# Substitutions in a nanobody against a creatininase family protein

The target is a creatininase family protein from Candidatus Altarchaeota.

Target sequence: MDYVFFSVGSFEQHGPHLPYETDSLIADAVAKKVAKKIKAKVGGSIDVGVSTEHMDFPGTKTLSVGEFKKKITKTLDETPSAFFVNAHGGNNRVLDELRVPHVNLTRFFKPYDHAGEIETSIMLYINPRLVKKEGIRKHKFSWPDKPGWRMKDYSESGVLGDPTKADEKKGREYLQILVDKTIDTIRDGSIL

Starting nanobody, numbered sequentially rather than by an antibody scheme: QVQLVESGGGLVQAGGSLRLSCAASGLKLSTKNLGWFRQAPGKEREFVAAIDYKGNTGYADSVKGRFTISRDNSKNTQYLQMNSLKPEDTAVYYCAAGYGQNLAKPGYYPYWGQGTQVTVSS

Predicted complex (target, then binder):
């Protein structure tokens, strides 16, 4: 396989129990497992994305759409065989519009949560020491249903989903689904 | 702002030759896959030729041996040399630039020229 994999994530709030780097860590784990399975290289990461929906929460960082596009196209100018493994929903549309080689991992689950059962389970598997188990609880939320949404309008805690349903065994299974679907996308020649 | 501009089209007799050029501004072609597609009236746009950033080429079966794609990175320009032209080569020809490994699919090319008409008379 000719591709060099780059993980694409964010630096944004993930509730009281997950680190700001959650998306970046998930993307990195998928990229590394895919690269190993198909005997390809990992080239690096983009660890800040378009996180405007989380900017009401302290510590969240965001790029503008233009800044994010520039990072992606610069990576391709330096590494023309780059393939982007994206774990952050806010990056999805931008990568689609650029028509660069990529997958949007968050589209492999419907819905993909935010610091809920799915992401918390994956983190319990890949980086359990980074999960603050004392912060795992049910949160009041509703699913965003409009363009331009702000997380604070749908979840005061910043969590979408139920992290109390998370466990390490689910995390292993979810991660494997993300890896397998990424490989299928590459082998089918699809752009997601 | 990105522009791809084709030139070199026109009217030619069957058996003749044309060289199409595609100059780019706002986009570095040396790191891109480059392609030529064509569209005859009432037909879908079809793949003609491509060259990847490493220099590997691919051609549609209908043009193999007659057409040659190339690039000049110093001029930020790609070319399609079309020899032994036939009336069935009559179409609007589009240059394109993109990424990835599949060179023959239009969906892998985010950047397109406006097109240049090639008309081959018998």
């Amino acid at each position: 396989m000719d591709y060099v994999f780059f993980s694409v994530g964010s630096f944004e709030q993930h509730g009281p129990h997950l680190p700001y780097e959650t998306d970046s860590l998930i993307a990195d784990a998928v990229a590394k497992k895919v690269a190993k399975k198909i005997k390809a290289k990992v080239g690096g990461s983009i660890d800040v994305g378009v996180s405007t929906e989380h900017m009401d929460f302290p510590g969240t960082k965001t790029l503008s759409v233009g800044e994010f596009k520039k990072k992606i196209t610069k990576t391709l100018d330096e590494t023309p065989s780059a393939f982007f493994v994206n774990a952050h929903g806010g990056n999805n549309r931008v990568l689609d519009e650029l028509r660069v080689p990529h997958v949007n991992l968050t589209r492999f689950f419907k819905p993909y949560d935010h610091a809920g059962e799915i992401e918390t389970s994956i983190m319990l598997y890949i980086n359990p020491r980074l999960v603050k188990k004392e912060g795992i609880r049910k949160h009041k939320f509703s699913w965003p249903d409009k363009p331009g949404w702000r997380m604070k309008d749908y979840s005061e805690s910043g969590v979408l989903g139920d992290p109390t349903k998370a466990d390490e065994k689910k995390g292993r299974e979810y991660l494997q689904i993300l890896v397998d679907k990424t490989i299928d996308t590459i082998r089918d020649g699809s752009i997601l | 702002q990105v522009q791809l501009v084709e030139s070199g089209g026109g009217l030619v007799q069957a058996g003749g030759s044309l060289r199409l050029s595609c100059a780019a501004s706002g986009l570095k072609l040396s790191t891109k896959n480059l392609g030529w597609f064509r569209q005859a009236p009432g037909k879908e746009r079809e793949f003609v030729a491509a060259i990847d950033y490493k220099g590997n080429t691919g051609y549609a079966d209908s043009v193999k041996g007659r057409f040659t794609i190339s690039r000049d990175n110093s001029k930020n320009t790609q070319y399609l040399q079309m020899n032994s032209l036939k009336p069935e080569d009559t179409a609007v020809y589009y240059c394109a630039a993109g990424y990835g490994q599949n060179l023959a699919k239009p969906g892998y090319y985010p950047y397109w020229g406006q097109g240049t008409q090639v008309t081959v008379s018998s």

Every structure described here, and every gain, loss or lack of effect, is a computational estimate rather than a measurement.

(1) Predicted affinity for the target after Y53N/K54Y is reduced. In CDR2 of the starting nanobody, the first baseline, Y53 rests against target P80 and K54 forms a salt bridge with target D2. The mutant has no reliable pose. It gives up both a ring on proline and a charge pair, and either loss could be responsible.

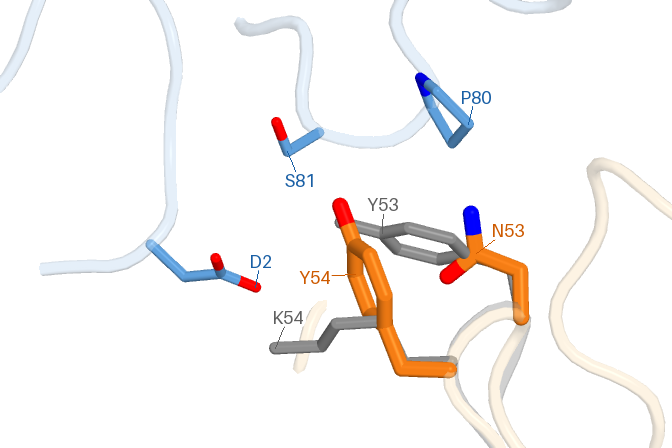
Y53N/K54Y is laid onto the baseline pose, with old side chains in gray, new ones in orange, and target D2, P80 and S81 in blue. Here and below, any dashes link polar atoms that lie close in one sampled model; a bond that most other predictions lack is treated as absent in the text.

(2) Incorporating Y53Q/G107L is expected to reduce affinity. A polar amide replaces the ring that covers target P80, while CDR3 residue G107, which only grazes target R99, acquires a branched side chain. The mutant cannot be placed with confidence, and the effects of lost packing and added bulk cannot be separated.

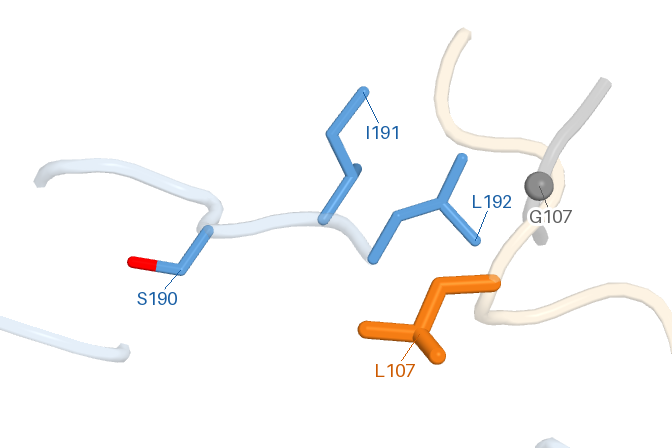
G107L is shown with target S190, I191 and L192.

(3) Consider N33T/N102R, which is predicted to help binding greatly. Position 33, in CDR1, makes no steady contact before or after. In CDR3, N102 also lacks a partner, but R102 lies against target G189 and I191. Elsewhere, binder Y53 gains contact with target S81, and binder Q101 loses its packing on target Y3. The longer reach of arginine is a plausible cause, although neither substitution is tested alone. This mutant becomes the baseline.

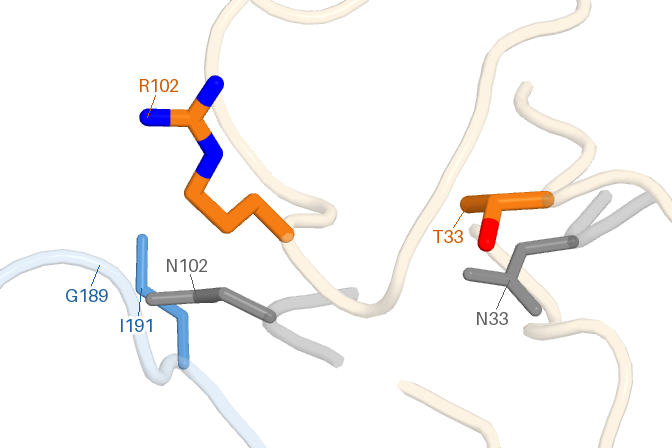
N102R and N33T are shown with target G189 and I191.

(4) The modelled interaction between the target and the K28D/P110M mutant suffers badly. K28, in CDR1, has no lasting contact, whereas P110, in CDR3, sits against target R99. No dependable pose emerges. Exchanging rigid proline for flexible methionine may loosen the loop, but the charge reversal at position 28 could also contribute.

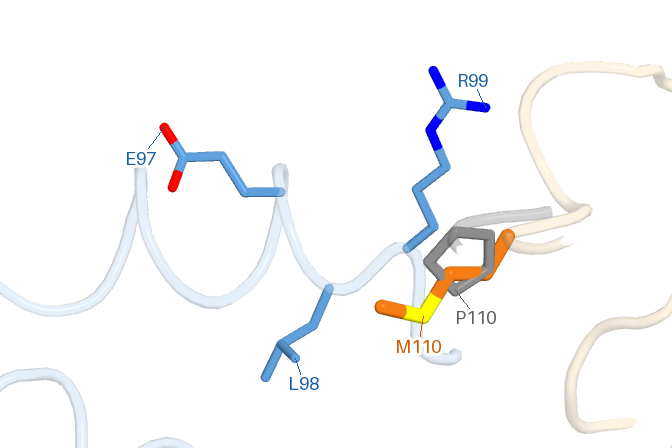
P110M is shown with target E97, L98 and R99.

(5) For Y109V/P110D, the predicted outcome is a large loss of affinity. Both original residues engage target R99, Y109 by a backbone hydrogen bond and P110 by packing. An aspartate near arginine might seem attractive, yet the mutant finds no convincing pose. Backbone bonds depend on loop geometry, which either substitution may disturb.

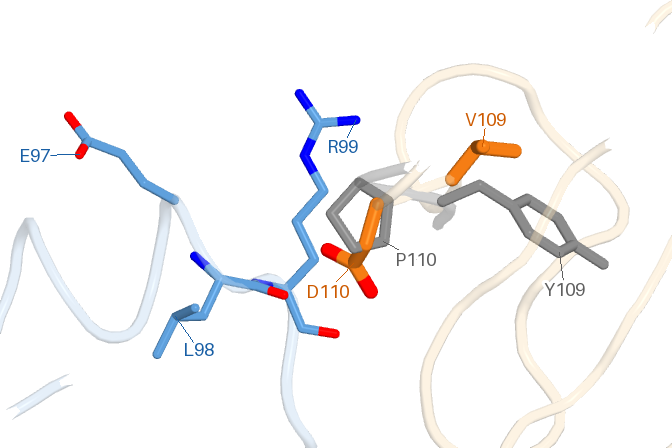
P110D and Y109V are laid onto the baseline pose beside target E97, L98 and R99.

(6) Computed affinity after Y53I/R102M/Y111H is sharply reduced. In the baseline, Y53 covers target P80 and S81 and hydrogen-bonds to target D2, R102 meets target G189 and I191, and Y111 brushes target T73. The mutant's placement is uncertain. Altering packing residues in CDR2 and CDR3 together may remove too much support.

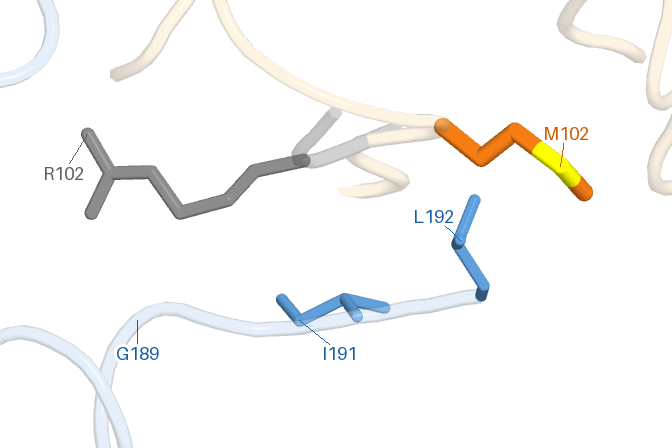
R102M is laid onto the baseline pose beside target G189, I191 and L192.

(7) Incorporating G107E/P110L is expected to leave affinity about the same. E107, like the glycine before it, only skims target R99 and forms no salt bridge. L110 lies against target L98, where proline lay against target R99, so one packing contact appears to be traded for another. The baseline is retained.

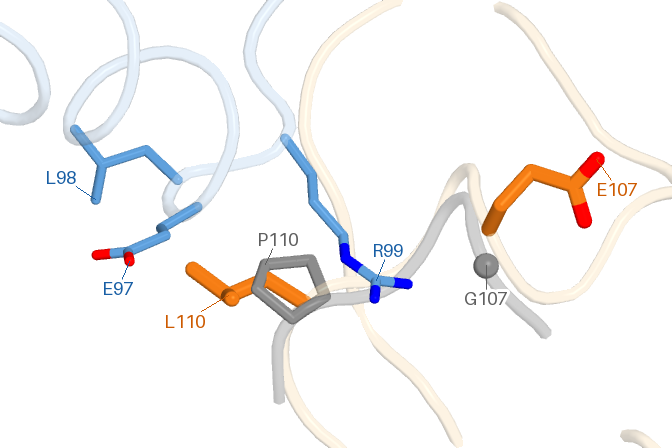
P110L and G107E are shown with target E97, L98 and R99.

(8) Take T31R/Y99I/Y108Q, which is predicted to hurt binding severely. Binder T31 rests on target D77 and P80, binder Y99 covers the hydrophobic target residues L76 and V100, and binder Y108 lightly touches target R99. The mutant yields no trustworthy pose. Arginine may crowd the threonine site, and isoleucine may cover less surface than tyrosine, but no single cause is isolated.

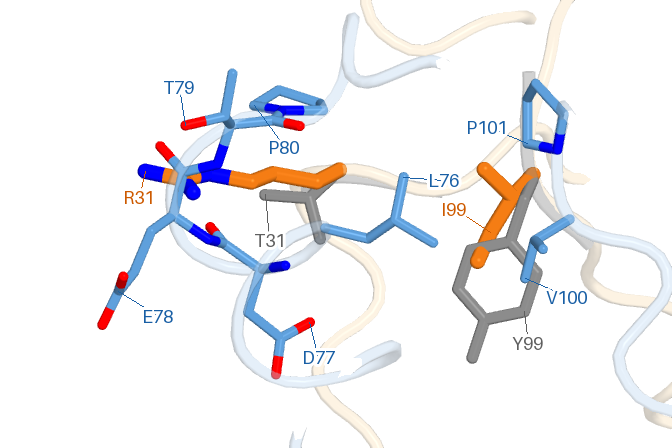
Y99I and T31R are laid onto the baseline pose among target residues including L76, D77, P80 and V100.

(9) The computed interaction between the target and the Y99M mutant suffers greatly. This single substitution removes the ring lying on target L76 and V100 and is enough to leave the pose unresolved. Methionine is nonpolar, so hydrophobicity alone appears insufficient. The patch probably favors the broad, rigid face of tyrosine.

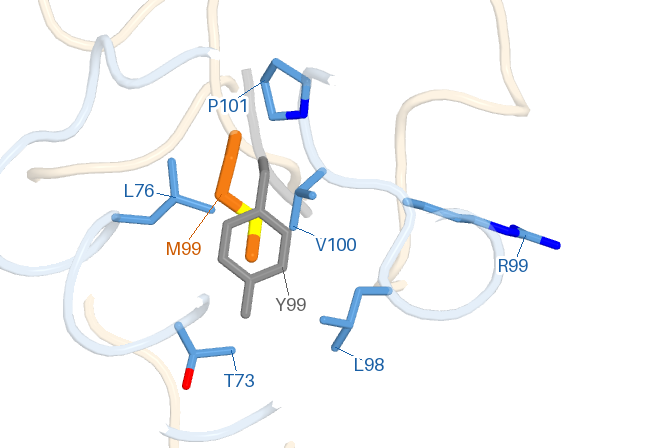
Y99M is shown with target T73, L76 and L98 through P101.

(10) For Y53F, the predicted outcome is a gain of affinity. Removing the hydroxyl ends the hydrogen bond to target D2, while the ring stays on target P80 and S81. The useful part of this side chain therefore seems to be its aromatic face, a common partner for proline. The hydroxyl may cost more to desolvate than its bond repays. F53 joins the baseline.

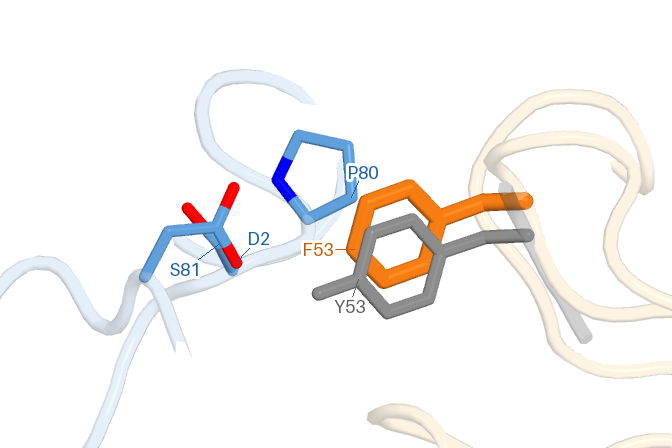
Y53F is shown with target D2, P80 and S81.

(11) Predicted affinity after K54T/Y99H/Y108T is much reduced. Threonine cannot keep the salt bridge between binder K54 and target D2, and histidine offers target L76 and V100 a smaller, more polar ring. Binder Y108 has only glancing contacts with target R99, G189 and L192. No reliable pose is found. The result fits the sensitivity of binder position 99 without establishing it as the cause.

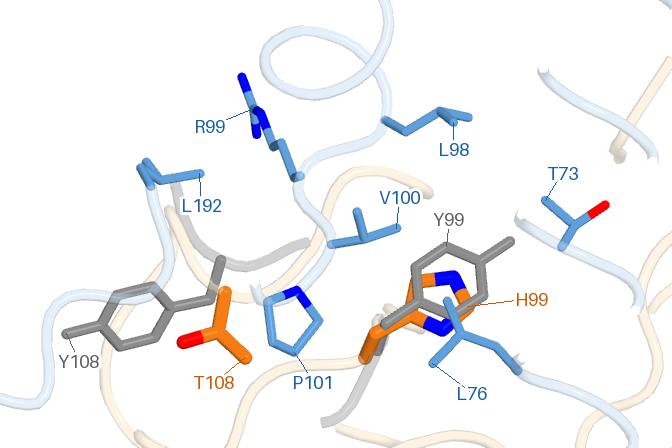
Y99H and Y108T are shown with target residues including L76, R99, V100 and L192.

(12) Incorporating F53E/Q101V is expected to reduce affinity steeply. Glutamate replaces the ring on target P80 and S81 and may bring a negative charge near target D2. Valine replaces binder Q101, which just reaches that same aspartate. Lost packing and repulsion are reasonable explanations, though the mutant's pose is too uncertain to confirm them.

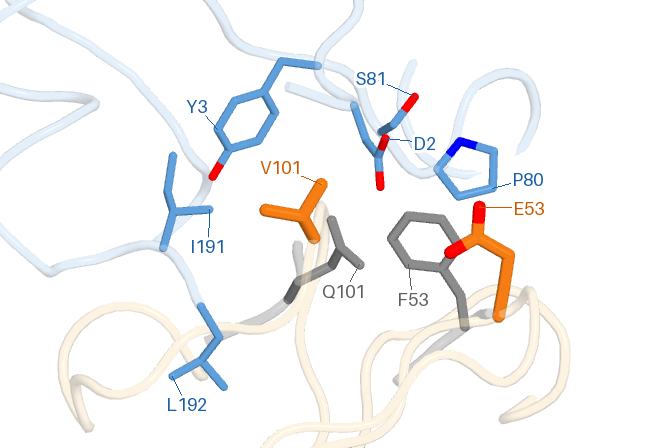
Q101V and F53E are shown with target D2, Y3, P80, S81, I191 and L192.

(13) Consider T31V, which is predicted to hurt binding. T31 hydrogen-bonds to target D77 and lies against both D77 and P80. Valine, similar in shape but lacking the hydroxyl, keeps only the P80 contact. A backbone hydrogen bond between binder G107 and target R99 also disappears. A small polar residue seems to suit this position beside a carboxylate better than a nonpolar one.

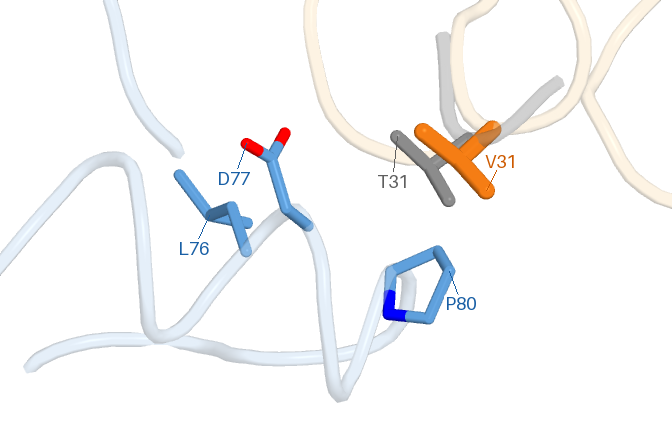
T31V is shown with target L76, D77 and P80.

(14) The modelled interaction between the target and the G100H/G107E/P110L mutant benefits. Binder H100 settles on target P101, which glycine scarcely reached. E107 keeps the backbone hydrogen bond to target R99, and L110 covers target L98 as well as R99. Binder Y99 extends to target T73, and binder Q101 bonds to the backbone of target D2 and meets target Y3. Binder T31 loses its contacts with target D77, so that hydrogen bond appears dispensable here. Since G107E/P110L is neutral on an earlier baseline, the gain probably involves G100H, alone or together with them. All three are carried forward.

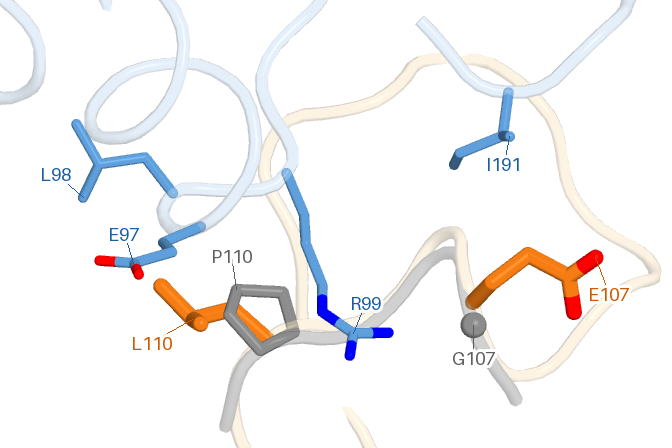
P110L and G107E are shown with target E97, L98, R99 and I191.

(15) For D52N/P106E, the predicted outcome is a gain of affinity. Binder D52 has no steady contact, and N52 only brushes target I191. P106 grazes target R99, whereas E106 takes over the backbone hydrogen bond to it from E107. Binder H100 adds a bond to the backbone of target R99 and packing on target V100, and binder R102 regains its packing on target I191. With no salt bridge from E106, a resettling of CDR3 seems likelier than charge pairing, though the two substitutions are not separated. Both are kept.

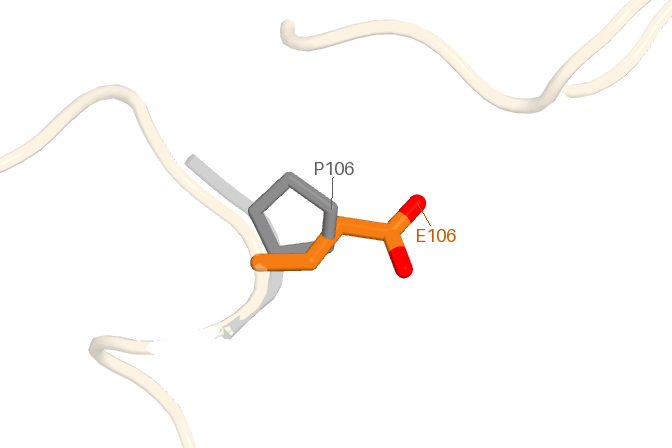
P106E is shown with no target residue close enough to be drawn.

The best design overall carries N33T/D52N/Y53F/G100H/N102R/P106E/G107E/P110L. Its interface is modelled with confidence, and it is predicted to bind far better than the starting nanobody.

Final sequence: QVQLVESGGGLVQAGGSLRLSCAASGLKLSTKTLGWFRQAPGKEREFVAAINFKGNTGYADSVKGRFTISRDNSKNTQYLQMNSLKPEDTAVYYCAAGYHQRLAKEEYYLYWGQGTQVTVSS

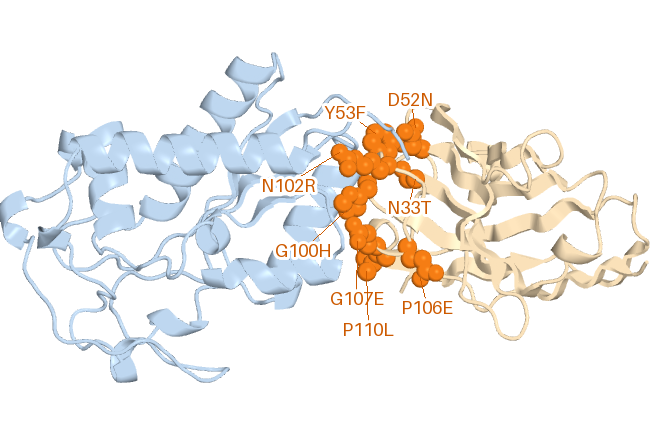
The whole final complex is shown with the target in pale blue, the binder in pale orange, and side chains that differ from the start as orange spheres.

The predictions favor aromatic side chains at two binder positions: tyrosine at 99, over target T73, L76 and V100, and phenylalanine at 53, over target P80 and S81. Threonine is preferred to valine at 31, beside target P80. Binder lysines 32 and 54 pair with target D77 and D2, respectively, although neither is tested alone.

In CDR3, the favored design spreads its contacts widely. H100 lies on target V100 and P101, and Q101 bonds to the backbone of target D2. The long, cationic R102 touches target M1 and I191, bonds to the backbone of target I186 and forms a salt bridge with target D188. Nonpolar L103 and A104 cover the target's C-terminal end, with L103 bonding backbone to backbone with target I191. Target R99 is held by backbone hydrogen bonds from E106 and Y109 and by packing from L110, so loop shape appears to matter more there than opposite charge.

The predictions most directly disfavor methionine at binder position 99 and valine at 31. On the weaker evidence of combined substitutions, they also argue against nonaromatic residues at 53, isoleucine or histidine at 99, removal of K54 or R102, and methionine or aspartate at 110.